# Mutating a minibinder against ureidoglycolate hydrolase

The target was ureidoglycolate hydrolase from Eubacteriales, possibly a single domain of it.

Target sequence: MENRHMKKIKVQVLDPKSFEPFGVVISTDNFEPDRVPGAFDWYGELADFNDIDHATFNLMTVYPREVKIEKFECHVKTREAVIPLGGKGVIIPLSPPGEVTEDSIAAFYVPGNKAVVFHPGTWHYVPFTFEDSANFITAYRRDTSKDDVQYAEPPYPMEIEI

Starting minibinder: NKELAREIVAEINEAMKEFKEQVAALSALKPGKDEEELLEISLKKMVVNIKIANLRQLRDRIRREFL

All structures and binding effects described here were predicted by computation, and none was measured.

Trial 1. The binder mutation K45R was predicted to bind more weakly than the starting design, which remained the parent sequence. K45, on the binder's second helix, formed a salt bridge with the target's E131. Arginine kept that bridge and also lay against E131, so the contacts did not explain the setback.

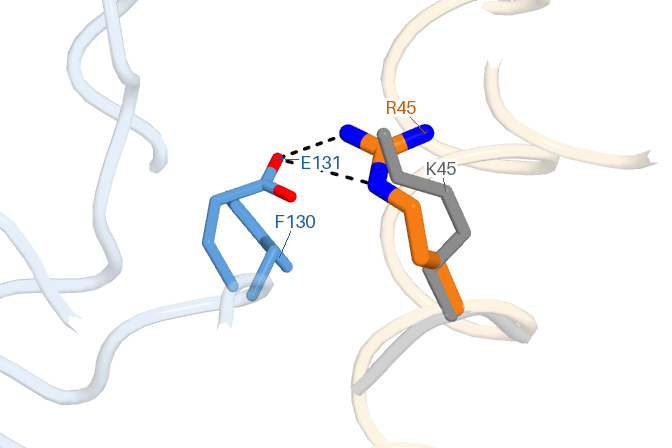
K45R beside target F130 and E131, with the old side chain in gray, the new one in orange and the target's residues in blue. Only one of the repeated predictions is pictured each time, with dashes for its possible hydrogen bonds; the text follows the consensus of the predictions, so the two can differ.

Trial 2. L38S and A53V together gave much weaker predicted binding. On the second helix, L38 had rested against target Y109 and A53 against target P64, but the variant could not be placed reliably. Serine may have been too short to reach the tyrosine, or the branched valine too bulky beside the proline.

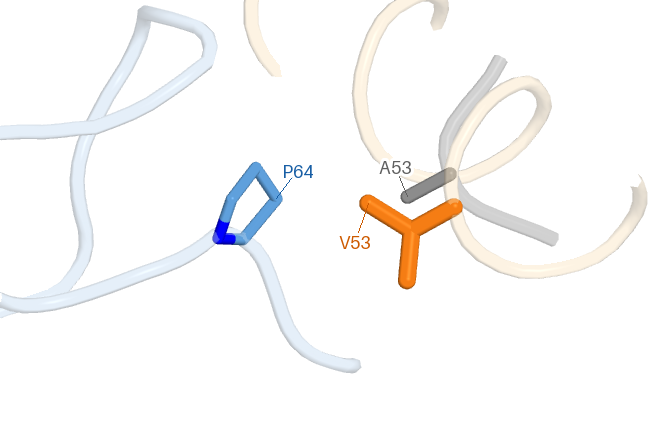
A53V next to target P64.

Trial 3. With N49I, the binder was predicted to bind far more weakly. N49 had hydrogen-bonded to the backbone of target F130 and leaned against E131, in a target loop. No dependable complex emerged for the variant. An isoleucine side chain cannot form hydrogen bonds, and it probably left that backbone group without a partner.

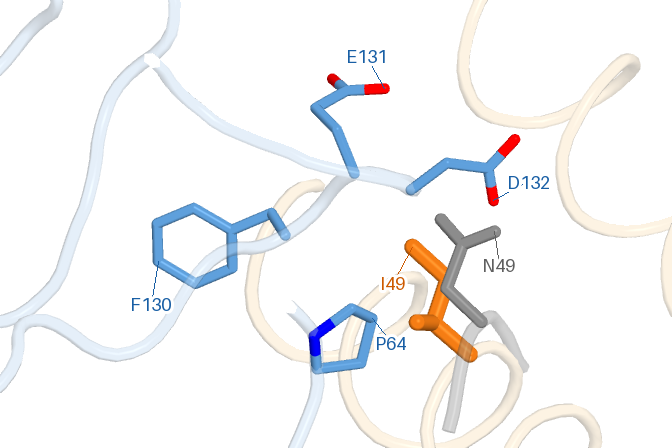
N49I among target P64, F130, E131 and D132.

Trial 4. Pairing E35Q with L38F also weakened predicted binding greatly. E35 had touched target V13 and formed a salt bridge with K114, although it sat near the like-charged D29. Glutamine removed the charge, while phenylalanine brought a rigid ring to the position facing Y109. The variant's placement was uncertain, and either mutation could have been responsible.

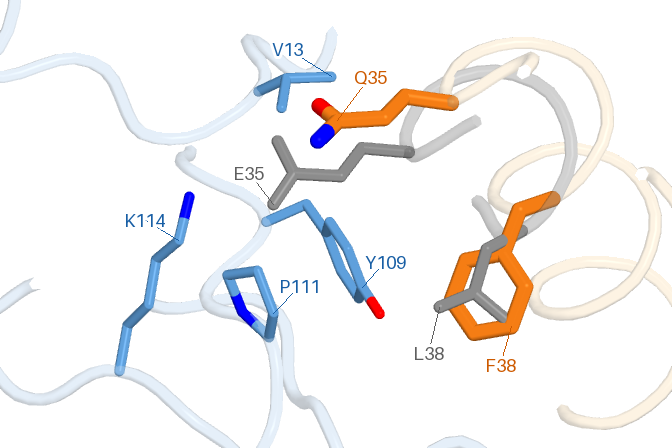
E35Q and L38F with target V13, Y109, P111 and K114.

Trial 5. The variant carrying M46F and V47K was predicted to bind much more weakly. M46 had lain in the middle of the interface among target V67, I91, T129, F130 and I162, whereas V47 only grazed I162. No trustworthy arrangement was found. A ring may have fitted this mostly hydrophobic site less well than flexible methionine, though the new charge next door could also have mattered.

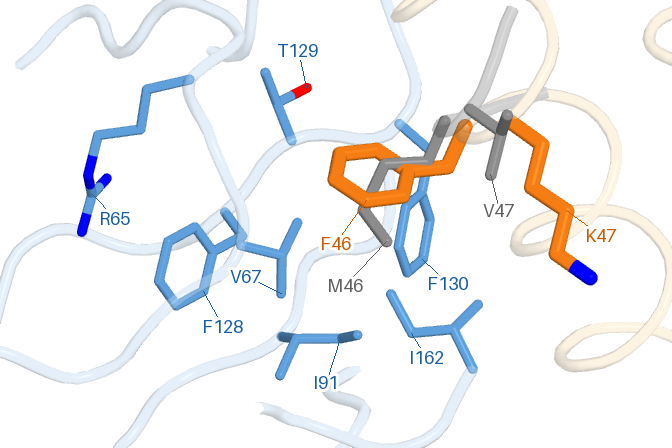
M46F and V47K near target V67, I91, F128, T129, F130 and I162.

Trial 6. L43F on its own caused a large drop in predicted binding. L43 had only brushed target I91, F130 and I162, yet replacing it left the binder without a well-defined position. Light contact evidently need not mean spare room, and the broad aromatic ring may have crowded these residues.

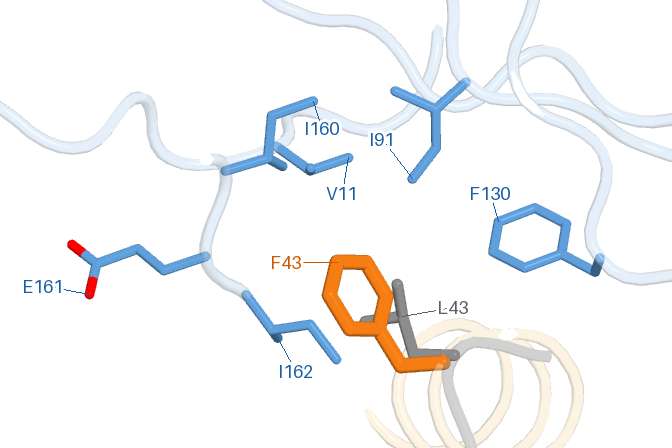
L43F facing target V11, I91, F130 and I162.

Trial 7. The combination of N49Y and I50M was predicted to bind far more weakly, and it gave no reliable model of the complex. Tyrosine replaced the small amide that had bonded to the backbone of target F130, and methionine replaced the isoleucine lying along target R65. Losing N49 was a plausible cause given trial 3, but I50M was not tested separately.

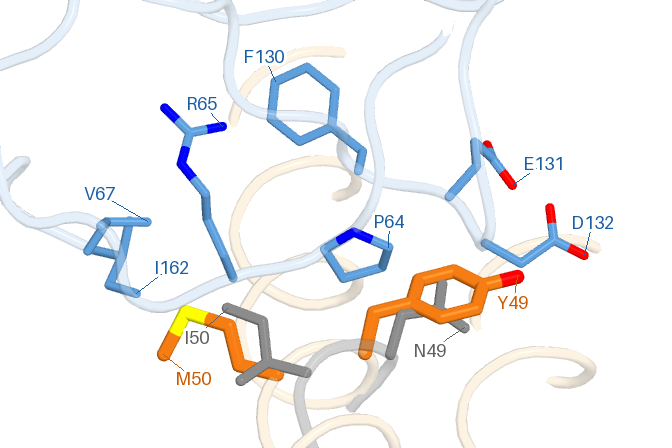
N49Y and I50M near target P64, R65, F130 and E131.

Trial 8. E36D with I50Y led to weaker predicted binding. The tyrosine spread across target P64, R65 and E66, where I50 had met only R65, and the shorter D36 lost a faint contact with V13. Nearby, binder M46 gained F128, V47 settled against I162 and N49 reached P64. At the other end of the interface, however, E35 lost V13 and its salt bridge with K114, and moved away from D29. The helix may have shifted, gaining at one end at the expense of the other.

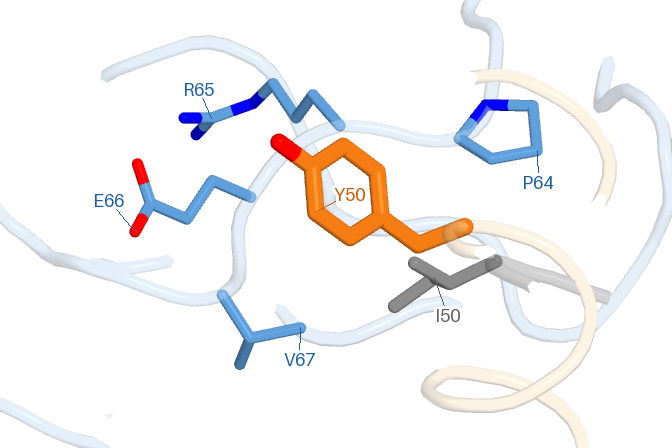
I50Y with target P64, R65, E66 and V67.

Trial 9. Introducing E35F and I50L produced a design predicted to bind more weakly. Phenylalanine could not replace the salt bridge from E35 to target K114, and leucine changed the shape of the side chain facing R65. The modelled position was too uncertain to show which mattered.

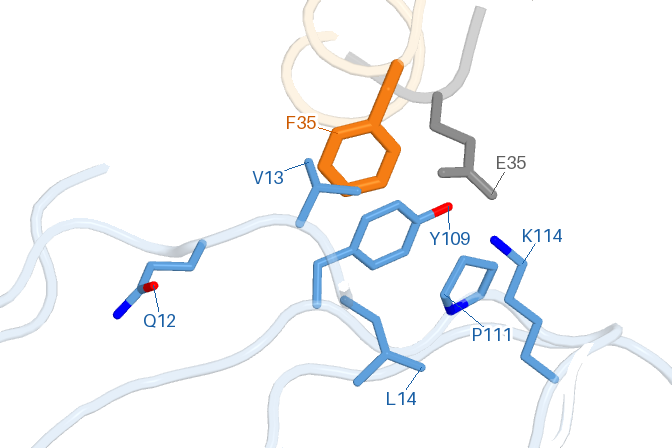
E35F near target V13, Y109, P111 and K114, with the variant laid onto the earlier design's pose.

Trial 10. E35A plus I50W was expected to bind much more weakly. Alanine gave up the charge and reach that had linked E35 to target K114 and V13, while tryptophan put a large ring system opposite R65. Either might have unseated the binder, for which no convincing placement was found.

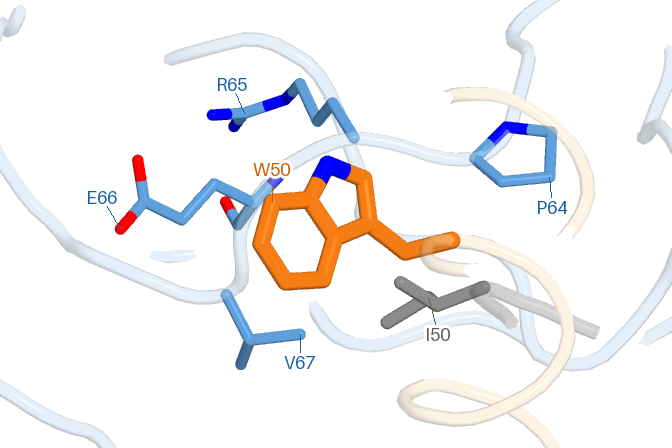
I50W beside target P64, R65, E66 and V67.

Trial 11. L43K was predicted to bind more tightly, and this variant became the parent sequence. Where leucine had only skimmed target I91, F130 and I162, lysine lay against V11 and I162. Binder M46 also exchanged its contact with T129 for one with F128. No new salt bridge appeared, so the benefit probably came from the long, flexible hydrocarbon portion of lysine, which could follow a surface that the rigid phenylalanine of trial 6 apparently could not.

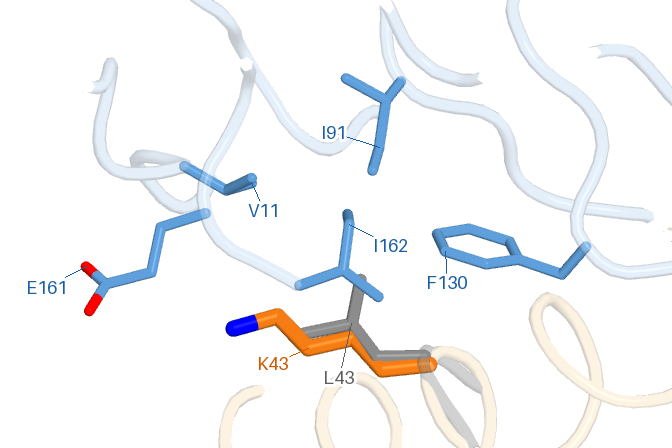
L43K among target V11, I91, F130, E161 and I162.

Trial 12. Against the new parent sequence, N49L was predicted to bind far more weakly, and the complex was again poorly defined. Leucine is close to asparagine in size and shape but has no polar groups in its side chain. Together with N49I, this suggested that the hydrogen bond to the backbone of target F130 mattered more than simply filling the space.

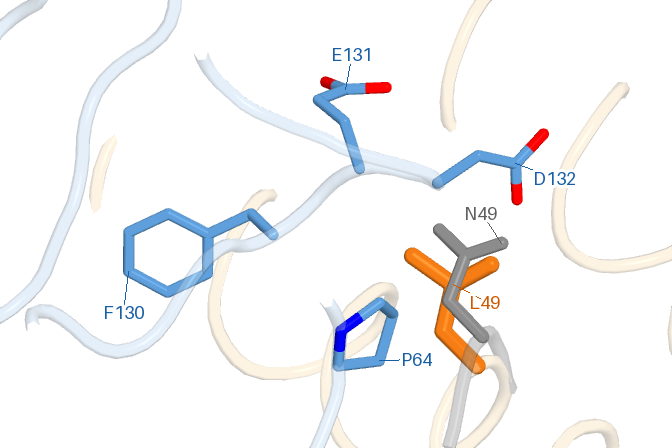
N49L near target P64, F130, E131 and D132.

Trial 13. K30L and L38E together tightened predicted binding, and both were carried forward. L38 had only a marginal contact with target Y109 in the parent sequence, whereas glutamate lay against the tyrosine and hydrogen-bonded to it. Binder E35 also gained a contact with P111. Position 30, on the first helix, made no lasting contact with the target as either lysine or leucine. The new hydrogen bond was thus the more visible explanation, although neither mutation was tested alone.

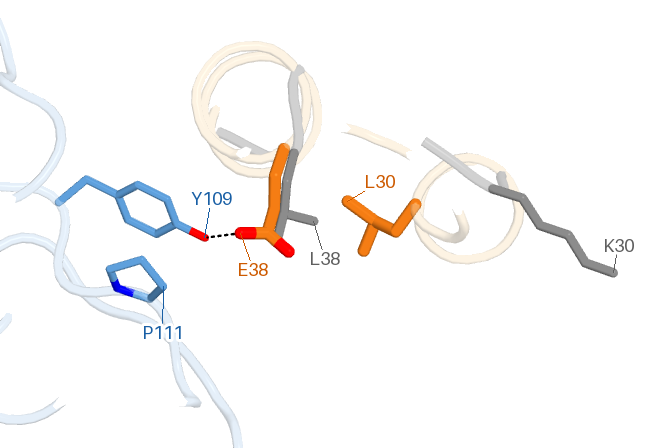
L38E and K30L, shown with target Y109 and P111.

Trial 14. Predicted binding became much weaker with L39W. L39 had nestled among target V11, Y109 and F130, a hydrophobic patch well matched to leucine. The variant could not be positioned with any certainty, probably because the indole was too large for that space.

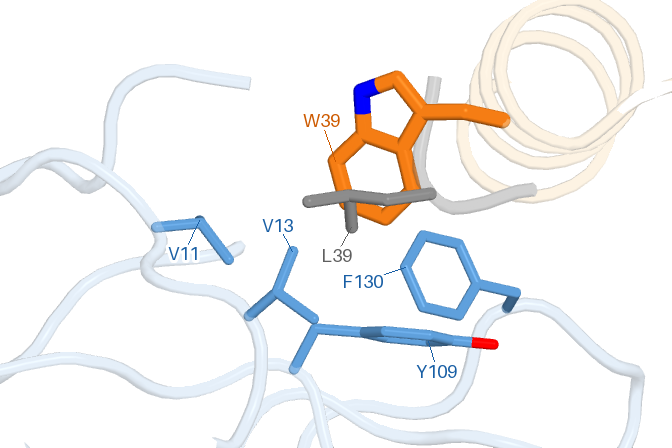
L39W with target V11, V13, Y109 and F130.

Trial 15. The M46L variant was predicted to bind more weakly. Leucine kept the contacts with target V67 and F130 but lost those that methionine had made with F128 and I162, and binder A53 came away from P64. Hydrophobicity alone seemed insufficient here, and the longer, unbranched methionine probably reached more of the site.

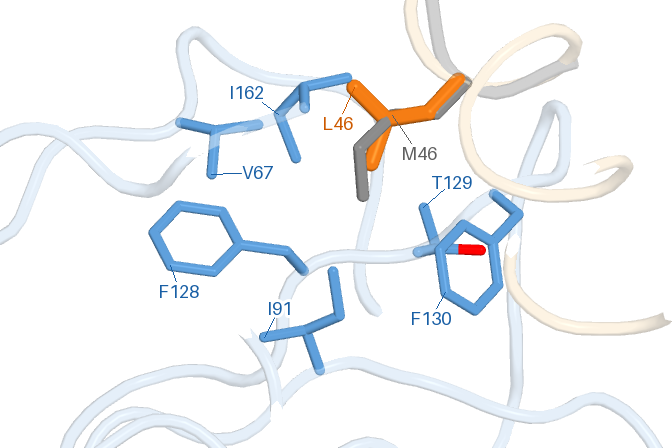
M46L surrounded by target V67, I91, F128, T129, F130 and I162.

Trial 16. With S42L, the design was predicted to bind more tightly, and the mutation joined the parent sequence. Serine had touched only target F130, while leucine reached both F130 and Y109. Replacing a small polar side chain with a larger aliphatic one probably filled unused space and buried more of both aromatic rings.

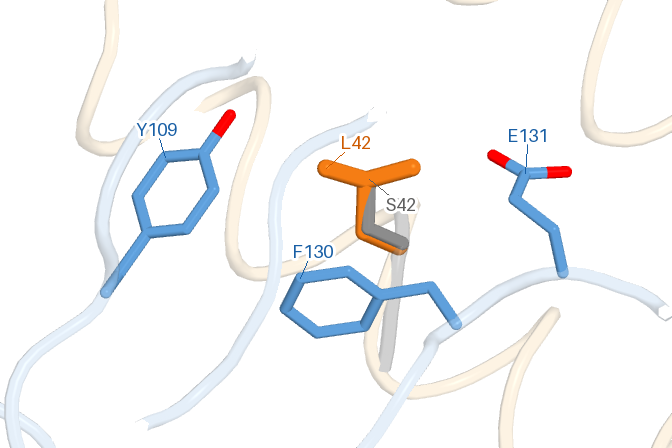
S42L beside target Y109, F130 and E131.

Trial 17. E35F combined with N54K was predicted to bind far more weakly. Phenylalanine kept target V13 and reached Y109, but gave up P111 and the salt bridge with K114. Position 54 remained only lightly in touch with E66. Elsewhere, binder L39 gained I162, and N49 and I50 gained P64, while E36 lost V13, K43 lost V11 and M46 lost I91. The missing salt bridge may have outweighed any relief from removing a negative charge near D29, though N54K could have contributed.

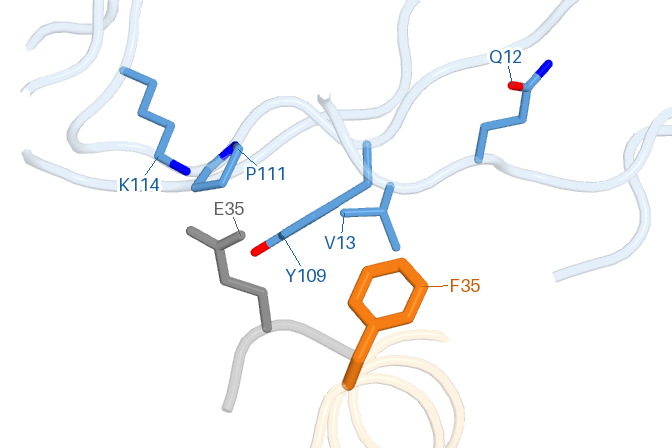
E35F near target Q12, V13, Y109, P111 and K114.

Trial 18. E14A left predicted binding essentially unchanged, and the parent sequence was kept. Neither glutamate nor alanine made a persistent target contact from this position on the first helix, consistent with its playing little part in recognition.

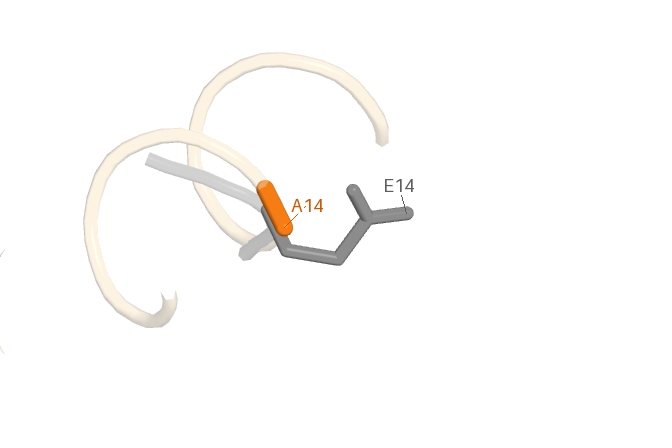
E14A, with no target residue close enough to be drawn.

Trial 19. The binder with L39F was predicted to bind more weakly. Phenylalanine retained target V11, Y109 and F130 and added I91, but binder E35 and E36 both lost V13, and K43 lost V11. The ring may have pushed neighbouring residues away from the target, which would fit the larger penalty for tryptophan in trial 14.

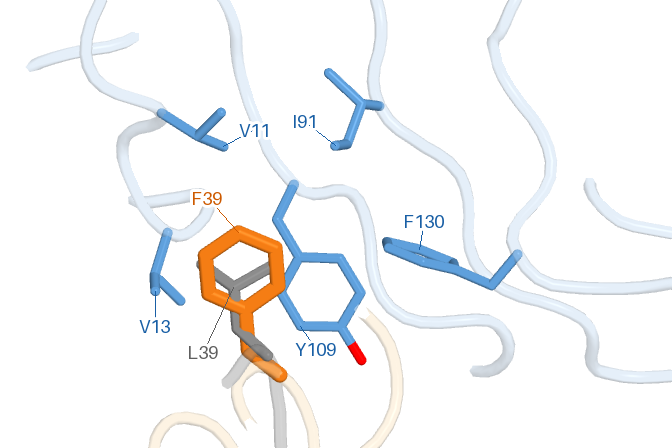
L39F among target V11, V13, I91, Y109 and F130.

The best design overall came from trial 16 and carried K30L, L38E, S42L and L43K. It was predicted to bind far more tightly than the starting design, with a confidently modelled interface.

Final sequence: NKELAREIVAEINEAMKEFKEQVAALSALLPGKDEEEELEILKKKMVVNIKIANLRQLRDRIRREFL

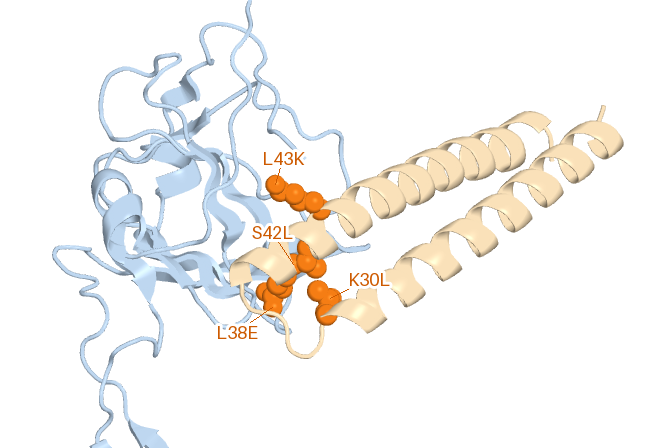
The whole final complex, with the target in pale blue, the binder in pale orange and the side chains that differ from the start as orange spheres.

For this target, the predictions favored a binder helix with a hydrophobic centre and well-placed polar partners around it. At the centre, they favored leucines at 39 and 42 against target Y109 and F130, a slender lysine at 43 along V11 and I162, and methionine at 46 among V67, I91, F128, F130 and I162. Around these, they favored asparagine at 49 for the F130 backbone and lysine at 45 for E131. Glutamate at 38 for Y109, glutamate at 35 for K114, isoleucine at 50 against R65 and alanine at 53 against P64 were also preferred, with less certainty because those positions changed only in paired mutations.

The changes to avoid were aromatic rings at 39 or 43, leucine at 46, arginine at 45 and a hydrophobic replacement for N49. Every variant that removed the charge at 35 was also predicted to bind more weakly. Added contacts did not ensure tighter predicted binding, particularly when they came with the loss of others along the helix.